Substitutions in a minibinder against a Parcubacteria nucleotidyltransferase domain

A tyrosine on one of the target's helices marks this binding site, with a phenylalanine and leucines nearby and an aspartate-bearing strand alongside. The target is a polymerase beta nucleotidyltransferase domain-containing protein from the Parcubacteria group, and the binder is a helical miniprotein of 74 residues. Every structure and effect on binding here is a computed estimate, presumably plausible but never measured.

Target sequence: MLKFDKEKLNDFAKKADIKFAVLFGSRAVERVADESDFDIAVSLKNGKSIFDDLGKYSEMLENFAKIFSANEDKIDLTDLNNANILLRYEITKNGVLLFGDPQDYEELKSFSFRDYVDAKPLFDLEDKIIKKRLSFIKENLAV

Starting binder sequence: EEDIKRAQEILPNPDLEEGLREFRELLERVKDLFLAAGQSLLAKHVMKLMIDIVKNNGYPEEYLEIAREIKAQV

Predicted structure:
Amino acid sequence: MLKFDKEKLNDFAKKADIKFAVLFGSRAVERVADESDFDIAVSLKNGKSIFDDLGKYSEMLENFAKIFSANEDKIDLTDLNNANILLRYEITKNGVLLFGDPQDYEELKSFSFRDYVDAKPLFDLEDKIIKKRLSFIKENLAV
Amino acid sequence: EEDIKRAQEILPNPDLEEGLREFRELLERVKDLFLAAGQSLLAKHVMKLMIDIVKNNGYPEEYLEIAREIKAQV
Repeated sequence: MLKFDKEKLNDFAKKADIKFAVLFGSRAVERVADESDFDIAVSLKNGKSIFDDLGKYSEMLENFAKIFSANEDKIDLTDLNNANILLRYEITKNGVLLFGDPQDYEELKSFSFRDYVDAKPLFDLEDKIIKKRLSFIKENLAV
Repeated sequence: EEDIKRAQEILPNPDLEEGLREFRELLERVKDLFLAAGQSLLAKHVMKLMIDIVKNNGYPEEYLEIAREIKAQV
């Protein structure tokens, strides 16, 4: 069961110029132990990365910990603005929108799905190449 | 000559091993600087920041292991 201080989240998100805050990962699909981390993807309105400034990152970490009444070690932050196609699909596939315009988020979800489908053949090819290289390495390391 | 070519293809990526060493050295130096300044909370937060960046960009898991190891020292 997901519990968080919605009023505190709204107040912080407006102050920090957050466009989207999305809970994803195990807690979003409700397959959680209480020890599970909170995976939170954040998109800033100005397009900048949440990782650009240690002070702002620290403030964000502290605020989300308070919002979820959790230890800071339990908060994992992801920058949605710079997420690659695979990560963006993972986030939006089953993500729970915590803050942001629902219609804008639905557009993001649609684009993320389409981009993933368009790119899937390339990812499958890369996986095959990696597995072939690893098999070759393992065979030669055994000698 | 063909054996040399095969050996070069199967060798571990030397850029990865060099990258791991440089990453560890950087994190150790950053940790030491913040601790010397009496700022252990910021030292912990910078290590957690690095963990989040590594996860966000899909870098090899070995980078996560280094960052978590150093964070535990704080």

The binder meets the site mainly through its third helix, which faces target Phe51, Leu54, Tyr57 and the strand from Ile75 to Asp79. All substitutions are in the binder. Each mutant is built on and compared with the running best, initially the starting design.

Problem: Do Ile10→Ala and His45→Phe together make this binder stickier to the target?

Solution: No, it is predicted to be less sticky. Ile10, in the first helix, rests against target Ile137, while His45, in the third, hydrogen-bonds to target Ser58 and Glu72. Alanine offers less surface and phenylalanine cannot make those bonds, but the mutant cannot be placed reliably, and either substitution could be responsible.

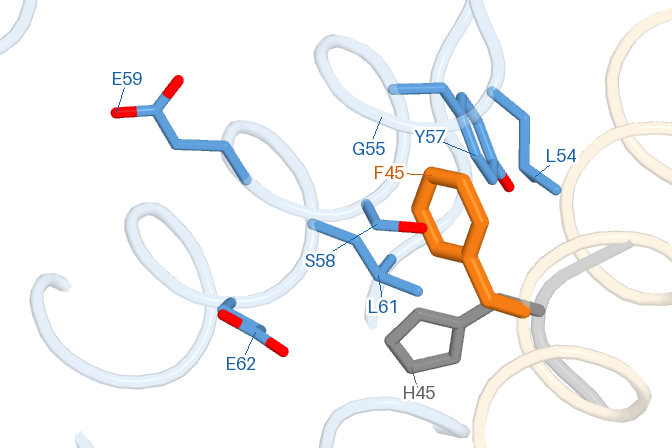
His45→Phe is overlaid on the earlier pose near target Ser58, Leu61 and Glu62, with the old side chain gray, the new one orange and target residues blue. Here and below, any dashes link polar atoms that lie close in one sampled model; the discussion ignores those that don't recur across predictions.

Problem: Is Asn56→Val positive, negative or null for affinity?

Solution: Negative, the prediction suggests. Asn56, in the third helix, touches target Phe51 and hydrogen-bonds to the backbone of Asp79. No dependable bound structure emerges with valine, perhaps because its branched, nonpolar side chain cannot make that bond and suits a helix poorly.

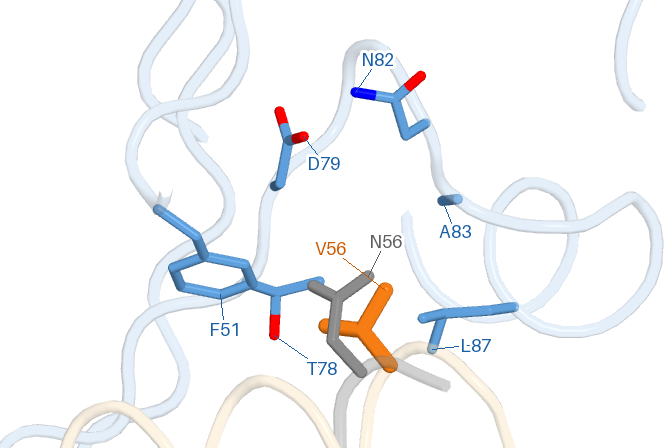
Asn56→Val is shown with target Phe51, Thr78 and Asp79.

Problem: What happens to binding if we go with Phe34→Tyr?

Solution: Very little; modelled binding is roughly unchanged. Either ring, projecting from the second helix, lies against target Leu54, and the added hydroxyl finds no partner on the target. The starting design remains the running best.

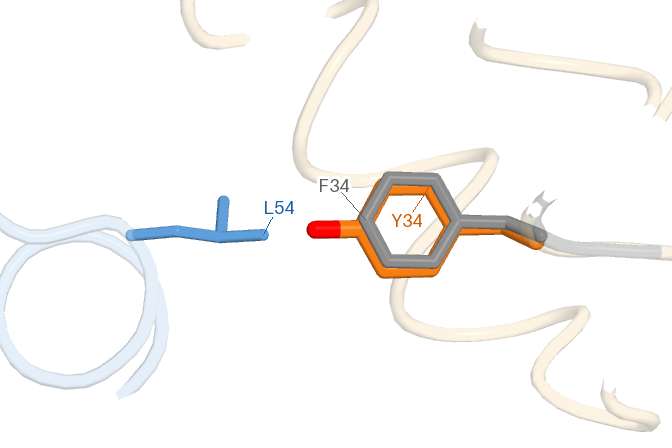
Phe34→Tyr appears beside target Leu54, with the old binder overlaid on the new pose.

Problem: Is the combination of Leu49→Met and Asn56→Gln affinity-enhancing, affinity-reducing or affinity-neutral?

Solution: Affinity-enhancing, by a large predicted margin. In the third helix, Met49 keeps leucine's contacts with target Phe51 and Tyr57 and also reaches Leu54. Gln56 keeps the hydrogen bond to the target's Asp79 backbone, leaving Phe51 for Thr78 and Leu87. The longer, flexible side chains may fit the surface more fully, though their contributions cannot be separated. Both are carried forward.

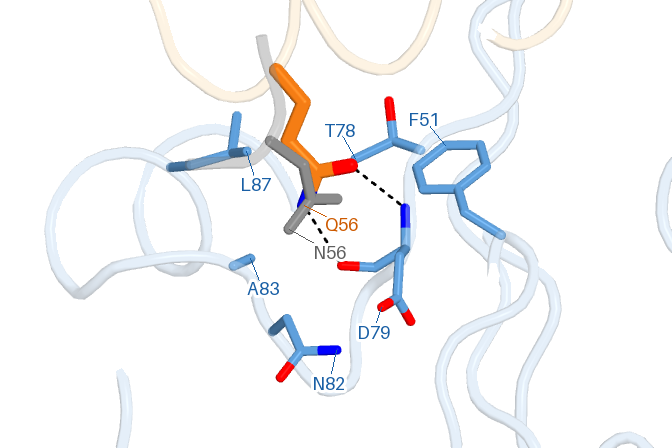
Asn56→Gln is shown among target Phe51, Thr78, Asp79 and Leu87.

Problem: Could Asp52→Lys give the binder a tighter hold on the target?

Solution: No, the computed hold is looser. Asp52, in the third helix, sits near the like charge of target Asp76, and lysine turns that pairing into a salt bridge. However, it gives up hydrogen bonds to target Tyr57 and the Leu77 backbone, the binder shifts, and binder Lys48 loses its own bridge to Asp76. These losses apparently outweigh both the new bridge and a new hydrogen bond to target Thr78.

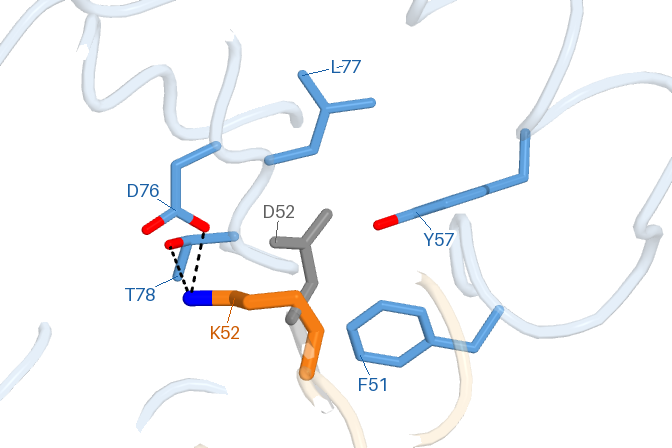
Asp52→Lys is shown with target Tyr57, Asp76, Leu77 and Thr78.

Problem: Does Lys48→Tyr make the binder stickier?

Solution: No, it is expected to be far less sticky. From the third helix, Lys48 lies along target Tyr57 and Leu61, hydrogen-bonds to the Ile75 backbone and forms a salt bridge with Asp76. A rigid, neutral ring probably cannot do all these jobs, although the mutant's placement is too uncertain to inspect.

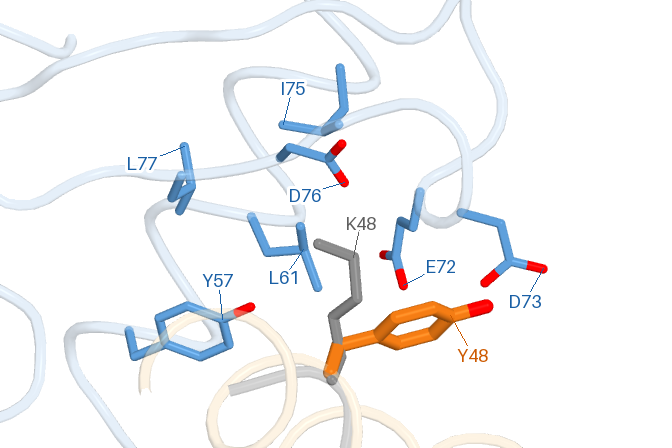
Lys48→Tyr is overlaid on the earlier pose near target Tyr57, Leu61, Ile75 and Asp76.

Problem: Would you rate Val46→Phe as positive, negative or null for affinity?

Solution: Null, most likely, going by the prediction. This third-helix position touches target Leu54 with either side chain, and the ring picks up no further partner. The running best keeps valine.

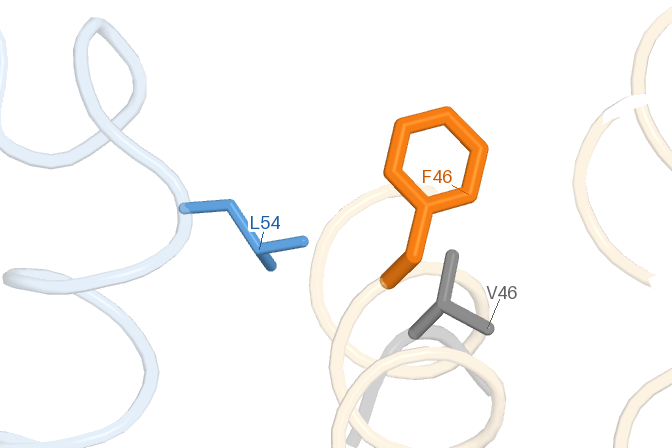
Val46→Phe is shown beside target Leu54.

Problem: What happens to binding if we combine Val46→Phe with Asp52→Glu?

Solution: Predicted binding gets weaker. Position 46 still meets target Leu54, and phenylalanine alone is neutral in this background, so glutamate is the likely cause. It stays near the negative charge of target Asp76 while losing aspartate's hydrogen bonds to Tyr57 and Leu77. The backbones of binder Lys48 and Met49 also lose their bonds to Tyr57. Like lysine, glutamate seems too long for this spot.

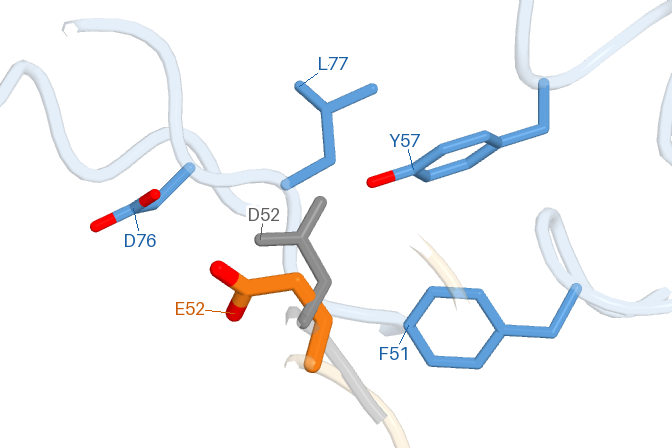
Asp52→Glu is shown with target Phe51, Tyr57, Asp76 and Leu77.

Problem: Does Ile53→Ser count as affinity-enhancing, affinity-reducing or affinity-neutral?

Solution: Affinity-reducing, as modelled. Both residues reach target Phe51 from the third helix, but small, polar serine presumably covers the aromatic ring less well. Isoleucine stays.

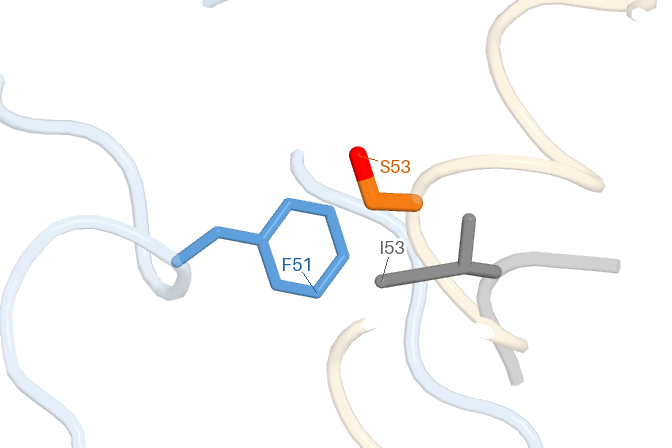
Ile53→Ser is shown next to target Phe51.

Problem: Could Glu1→Ser tighten the binder's hold?

Solution: Yes, the predicted hold is much tighter. Neither residue, at the binder's amino terminus, makes a lasting contact with the target, so the contacts do not explain the gain. Ser1 joins Met49 and Gln56 in the running best.

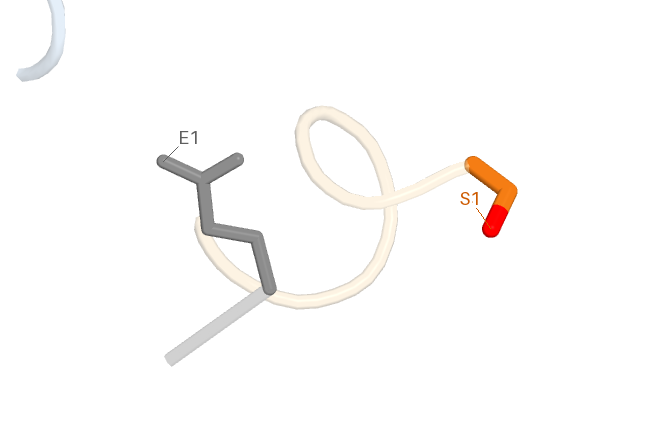
Glu1→Ser is shown with the old binder overlaid on the new pose and no target residue near enough to draw.

Problem: Does Asp3→Glu make the binder stickier to the target?

Solution: No, it is computed to be about equally sticky. This first-helix position keeps its charge and has no consistent target partner before or after. The substitution is not kept.

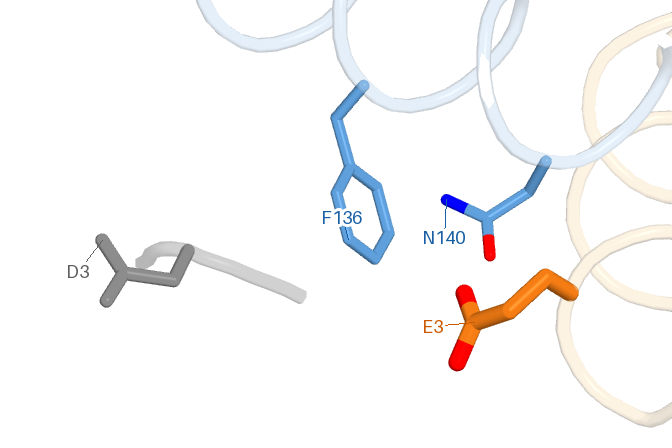
Asp3→Glu appears with target Phe136 and Asn140, with the old binder overlaid on the new pose.

Problem: How does Gln56→Thr rate for affinity: positive, negative or null?

Solution: Negative, according to the prediction. Threonine preserves the hydrogen bond to the target's Asp79 backbone, but it touches Phe51 in place of Leu87, and the binder moves. That bond alone is apparently not enough. As with valine, a short side chain that branches near the backbone may fit poorly here.

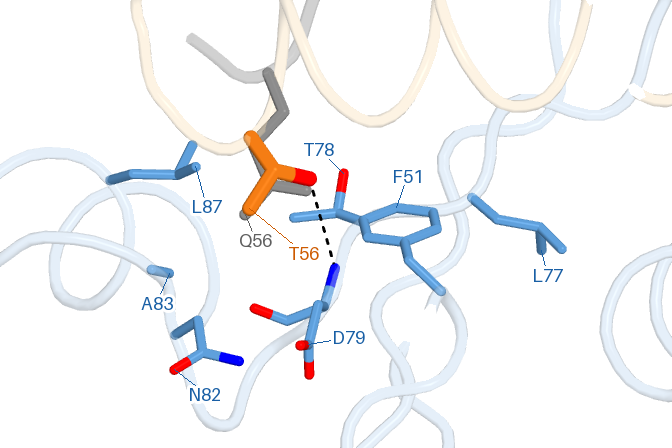
Gln56→Thr is shown among target Phe51, Thr78, Asp79 and Leu87.

Problem: What does Ile53→Val do to binding?

Solution: Nothing much; expected binding is about the same. Valine maintains the contact with target Phe51. Set beside the serine mutant, this suggests that the position tolerates a smaller side chain if it remains hydrophobic. The running best keeps Ile53.

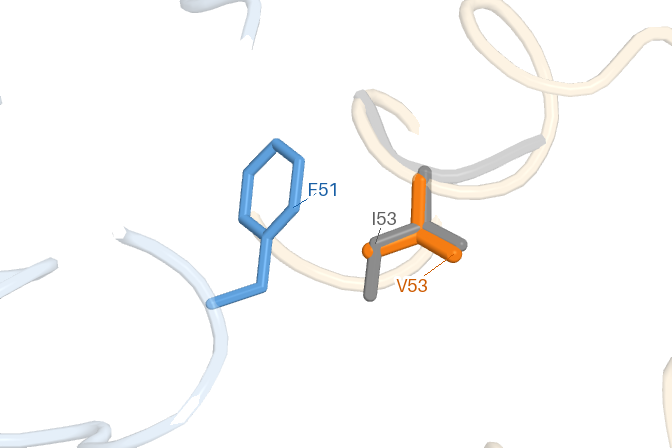
Ile53→Val is shown next to target Phe51.

Problem: Taken together, are Leu11→Gln and Lys55→Arg affinity-enhancing, affinity-reducing or affinity-neutral?

Solution: Affinity-neutral, as computed. Position 11, in the first helix, has no regular contact with the target in either form. In the third helix, Arg55 retains lysine's salt bridge to target Asp76 and also presses against that residue. The binder shifts, but either positive side chain seems to serve. Neither substitution is carried forward.

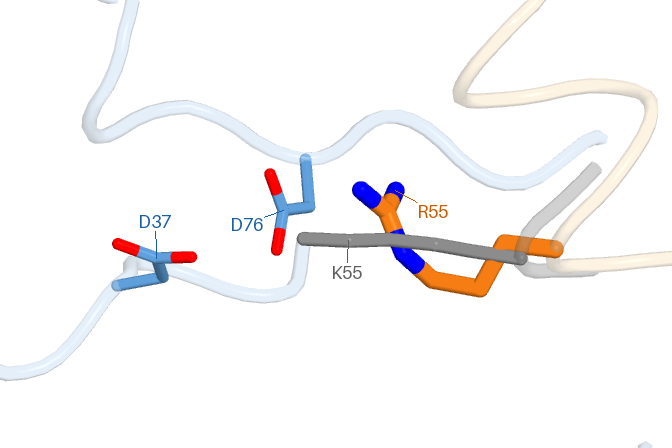
Lys55→Arg is shown with target Asp37 and Asp76.

Problem: Could Val46→Glu give the binder a firmer grip?

Solution: No, the modelled grip is looser. Glutamate still touches target Leu54, but the binder settles differently. A likely cost is that the carboxylate gives up some water beside a leucine that offers no polar partner in return.

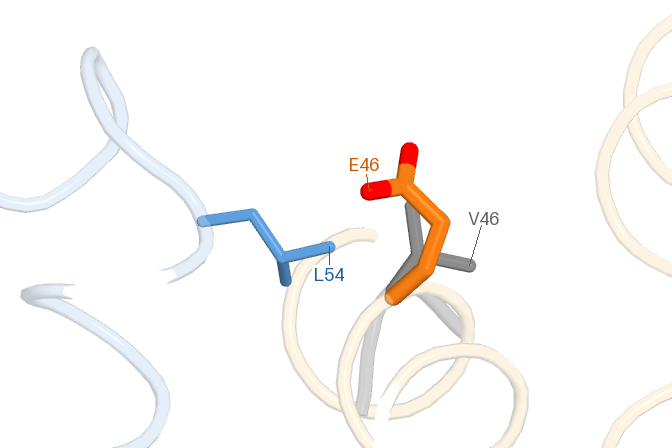
Val46→Glu is shown beside target Leu54.

Problem: Is the binder stickier with Lys48→Leu?

Solution: No, it is predicted to be much less sticky. Leucine might mimic the hydrocarbon stem that lysine lays against target Tyr57 and Leu61, but it has no charged tip for Ile75 and Asp76. This remains an inference, since the mutant yields no trustworthy bound arrangement.

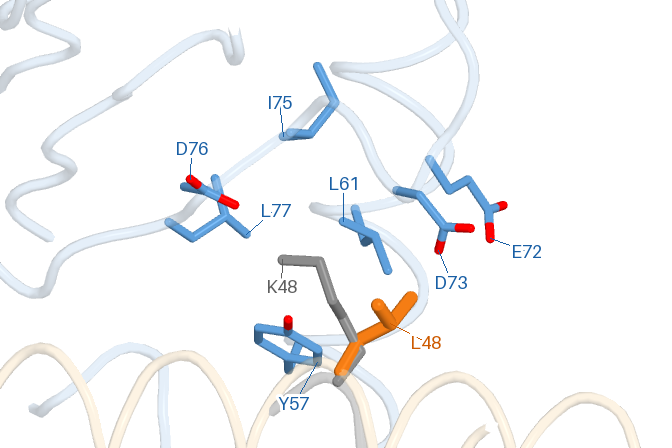
Lys48→Leu is overlaid on the earlier pose near target Tyr57, Leu61, Ile75 and Asp76.

Problem: Is Lys48→Asn positive, negative or null for affinity?

Solution: Strongly negative in the prediction. Asparagine can donate hydrogen bonds, but it is short and cannot form lysine's salt bridge with target Asp76. Again the binder's position is unresolved. Together, tyrosine, leucine and asparagine suggest that this spot needs both reach and positive charge.

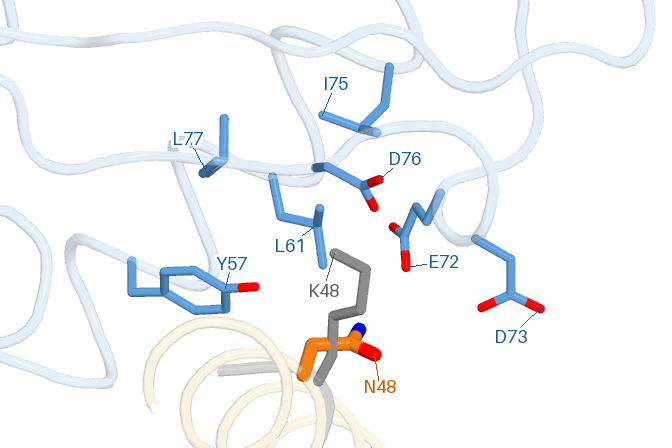
Lys48→Asn is overlaid on the earlier pose near target Tyr57, Leu61, Ile75 and Asp76.

Problem: What happens to binding if we make Val46→Phe in the present running best?

Solution: Computed binding improves. Phenylalanine meets target Leu54 as valine does, and binder Ile4 gains a contact with target Asp53, which may help. The same substitution is neutral when the binder has Glu1 in place of Ser1, so its value may depend on the background, though the contacts do not show why. Phe46 is carried forward.

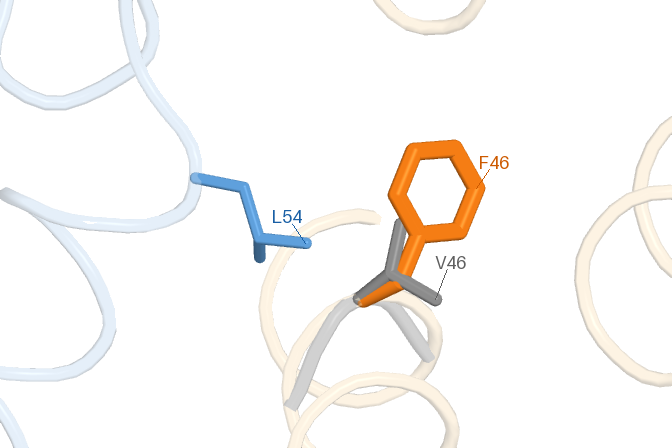
Val46→Phe is shown beside target Leu54.

Problem: Is the pair Phe46→Trp and Ile53→Met affinity-enhancing, affinity-reducing or affinity-neutral?

Solution: It is expected to be affinity-reducing. Position 46 still touches target Leu54 and position 53 still touches target Phe51, but binder Ile4 loses its contact with target Asp53. Tryptophan may be too bulky, or methionine may fit less snugly; this mutant cannot tell us which. Neither is kept.

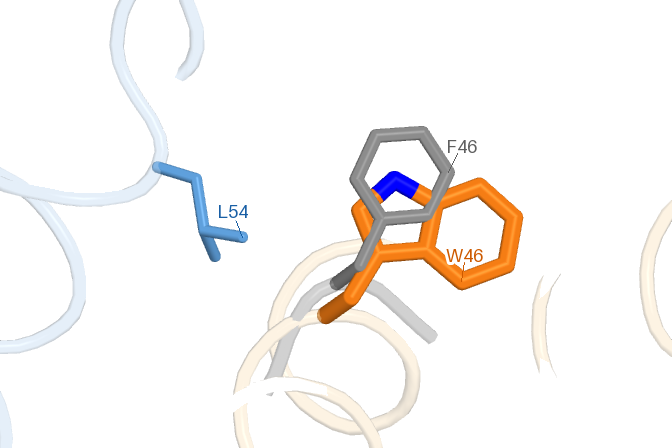
Phe46→Trp is shown beside target Leu54.

The best design overall carries Glu1→Ser, Val46→Phe, Leu49→Met and Asn56→Gln. Its interface is modelled with confidence, and it is predicted to bind far better than the starting design.

Final binder sequence: SEDIKRAQEILPNPDLEEGLREFRELLERVKDLFLAAGQSLLAKHFMKMMIDIVKQNGYPEEYLEIAREIKAQV

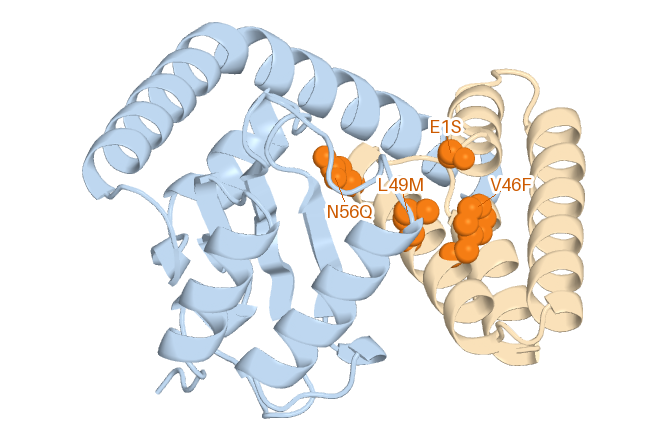
The whole final complex shows the target in pale blue, the binder in pale orange and the side chains that differ from the start as orange spheres.

For this target, the predictions favor a helix that combines hydrophobic packing with well-placed polar groups. On the polar side, they favor binder Lys48 reaching target Ile75 and Asp76, and a short Asp52 hydrogen-bonding to target Tyr57 and the Leu77 backbone despite the nearby like charge. Lysine or arginine at binder position 55 pairs with target Asp76, and Gln56 spans target Thr78, Asp79 and Leu87. Binder His45 bonds to target Ser58 and Glu72, though it is never tested alone.

Over target Phe51 and Leu54, the predictions favor hydrophobic binder residues: methionine at 49, judged only together with Gln56, isoleucine or valine at 53, and phenylalanine at 46, at least alongside Ser1. That serine is itself favored, for reasons the interface does not reveal. They weigh most heavily against replacing Lys48 with a neutral residue, and also against lengthening Asp52, putting valine or threonine at 56, and bringing glutamate at 46 or serine at 53 onto the hydrophobic patch.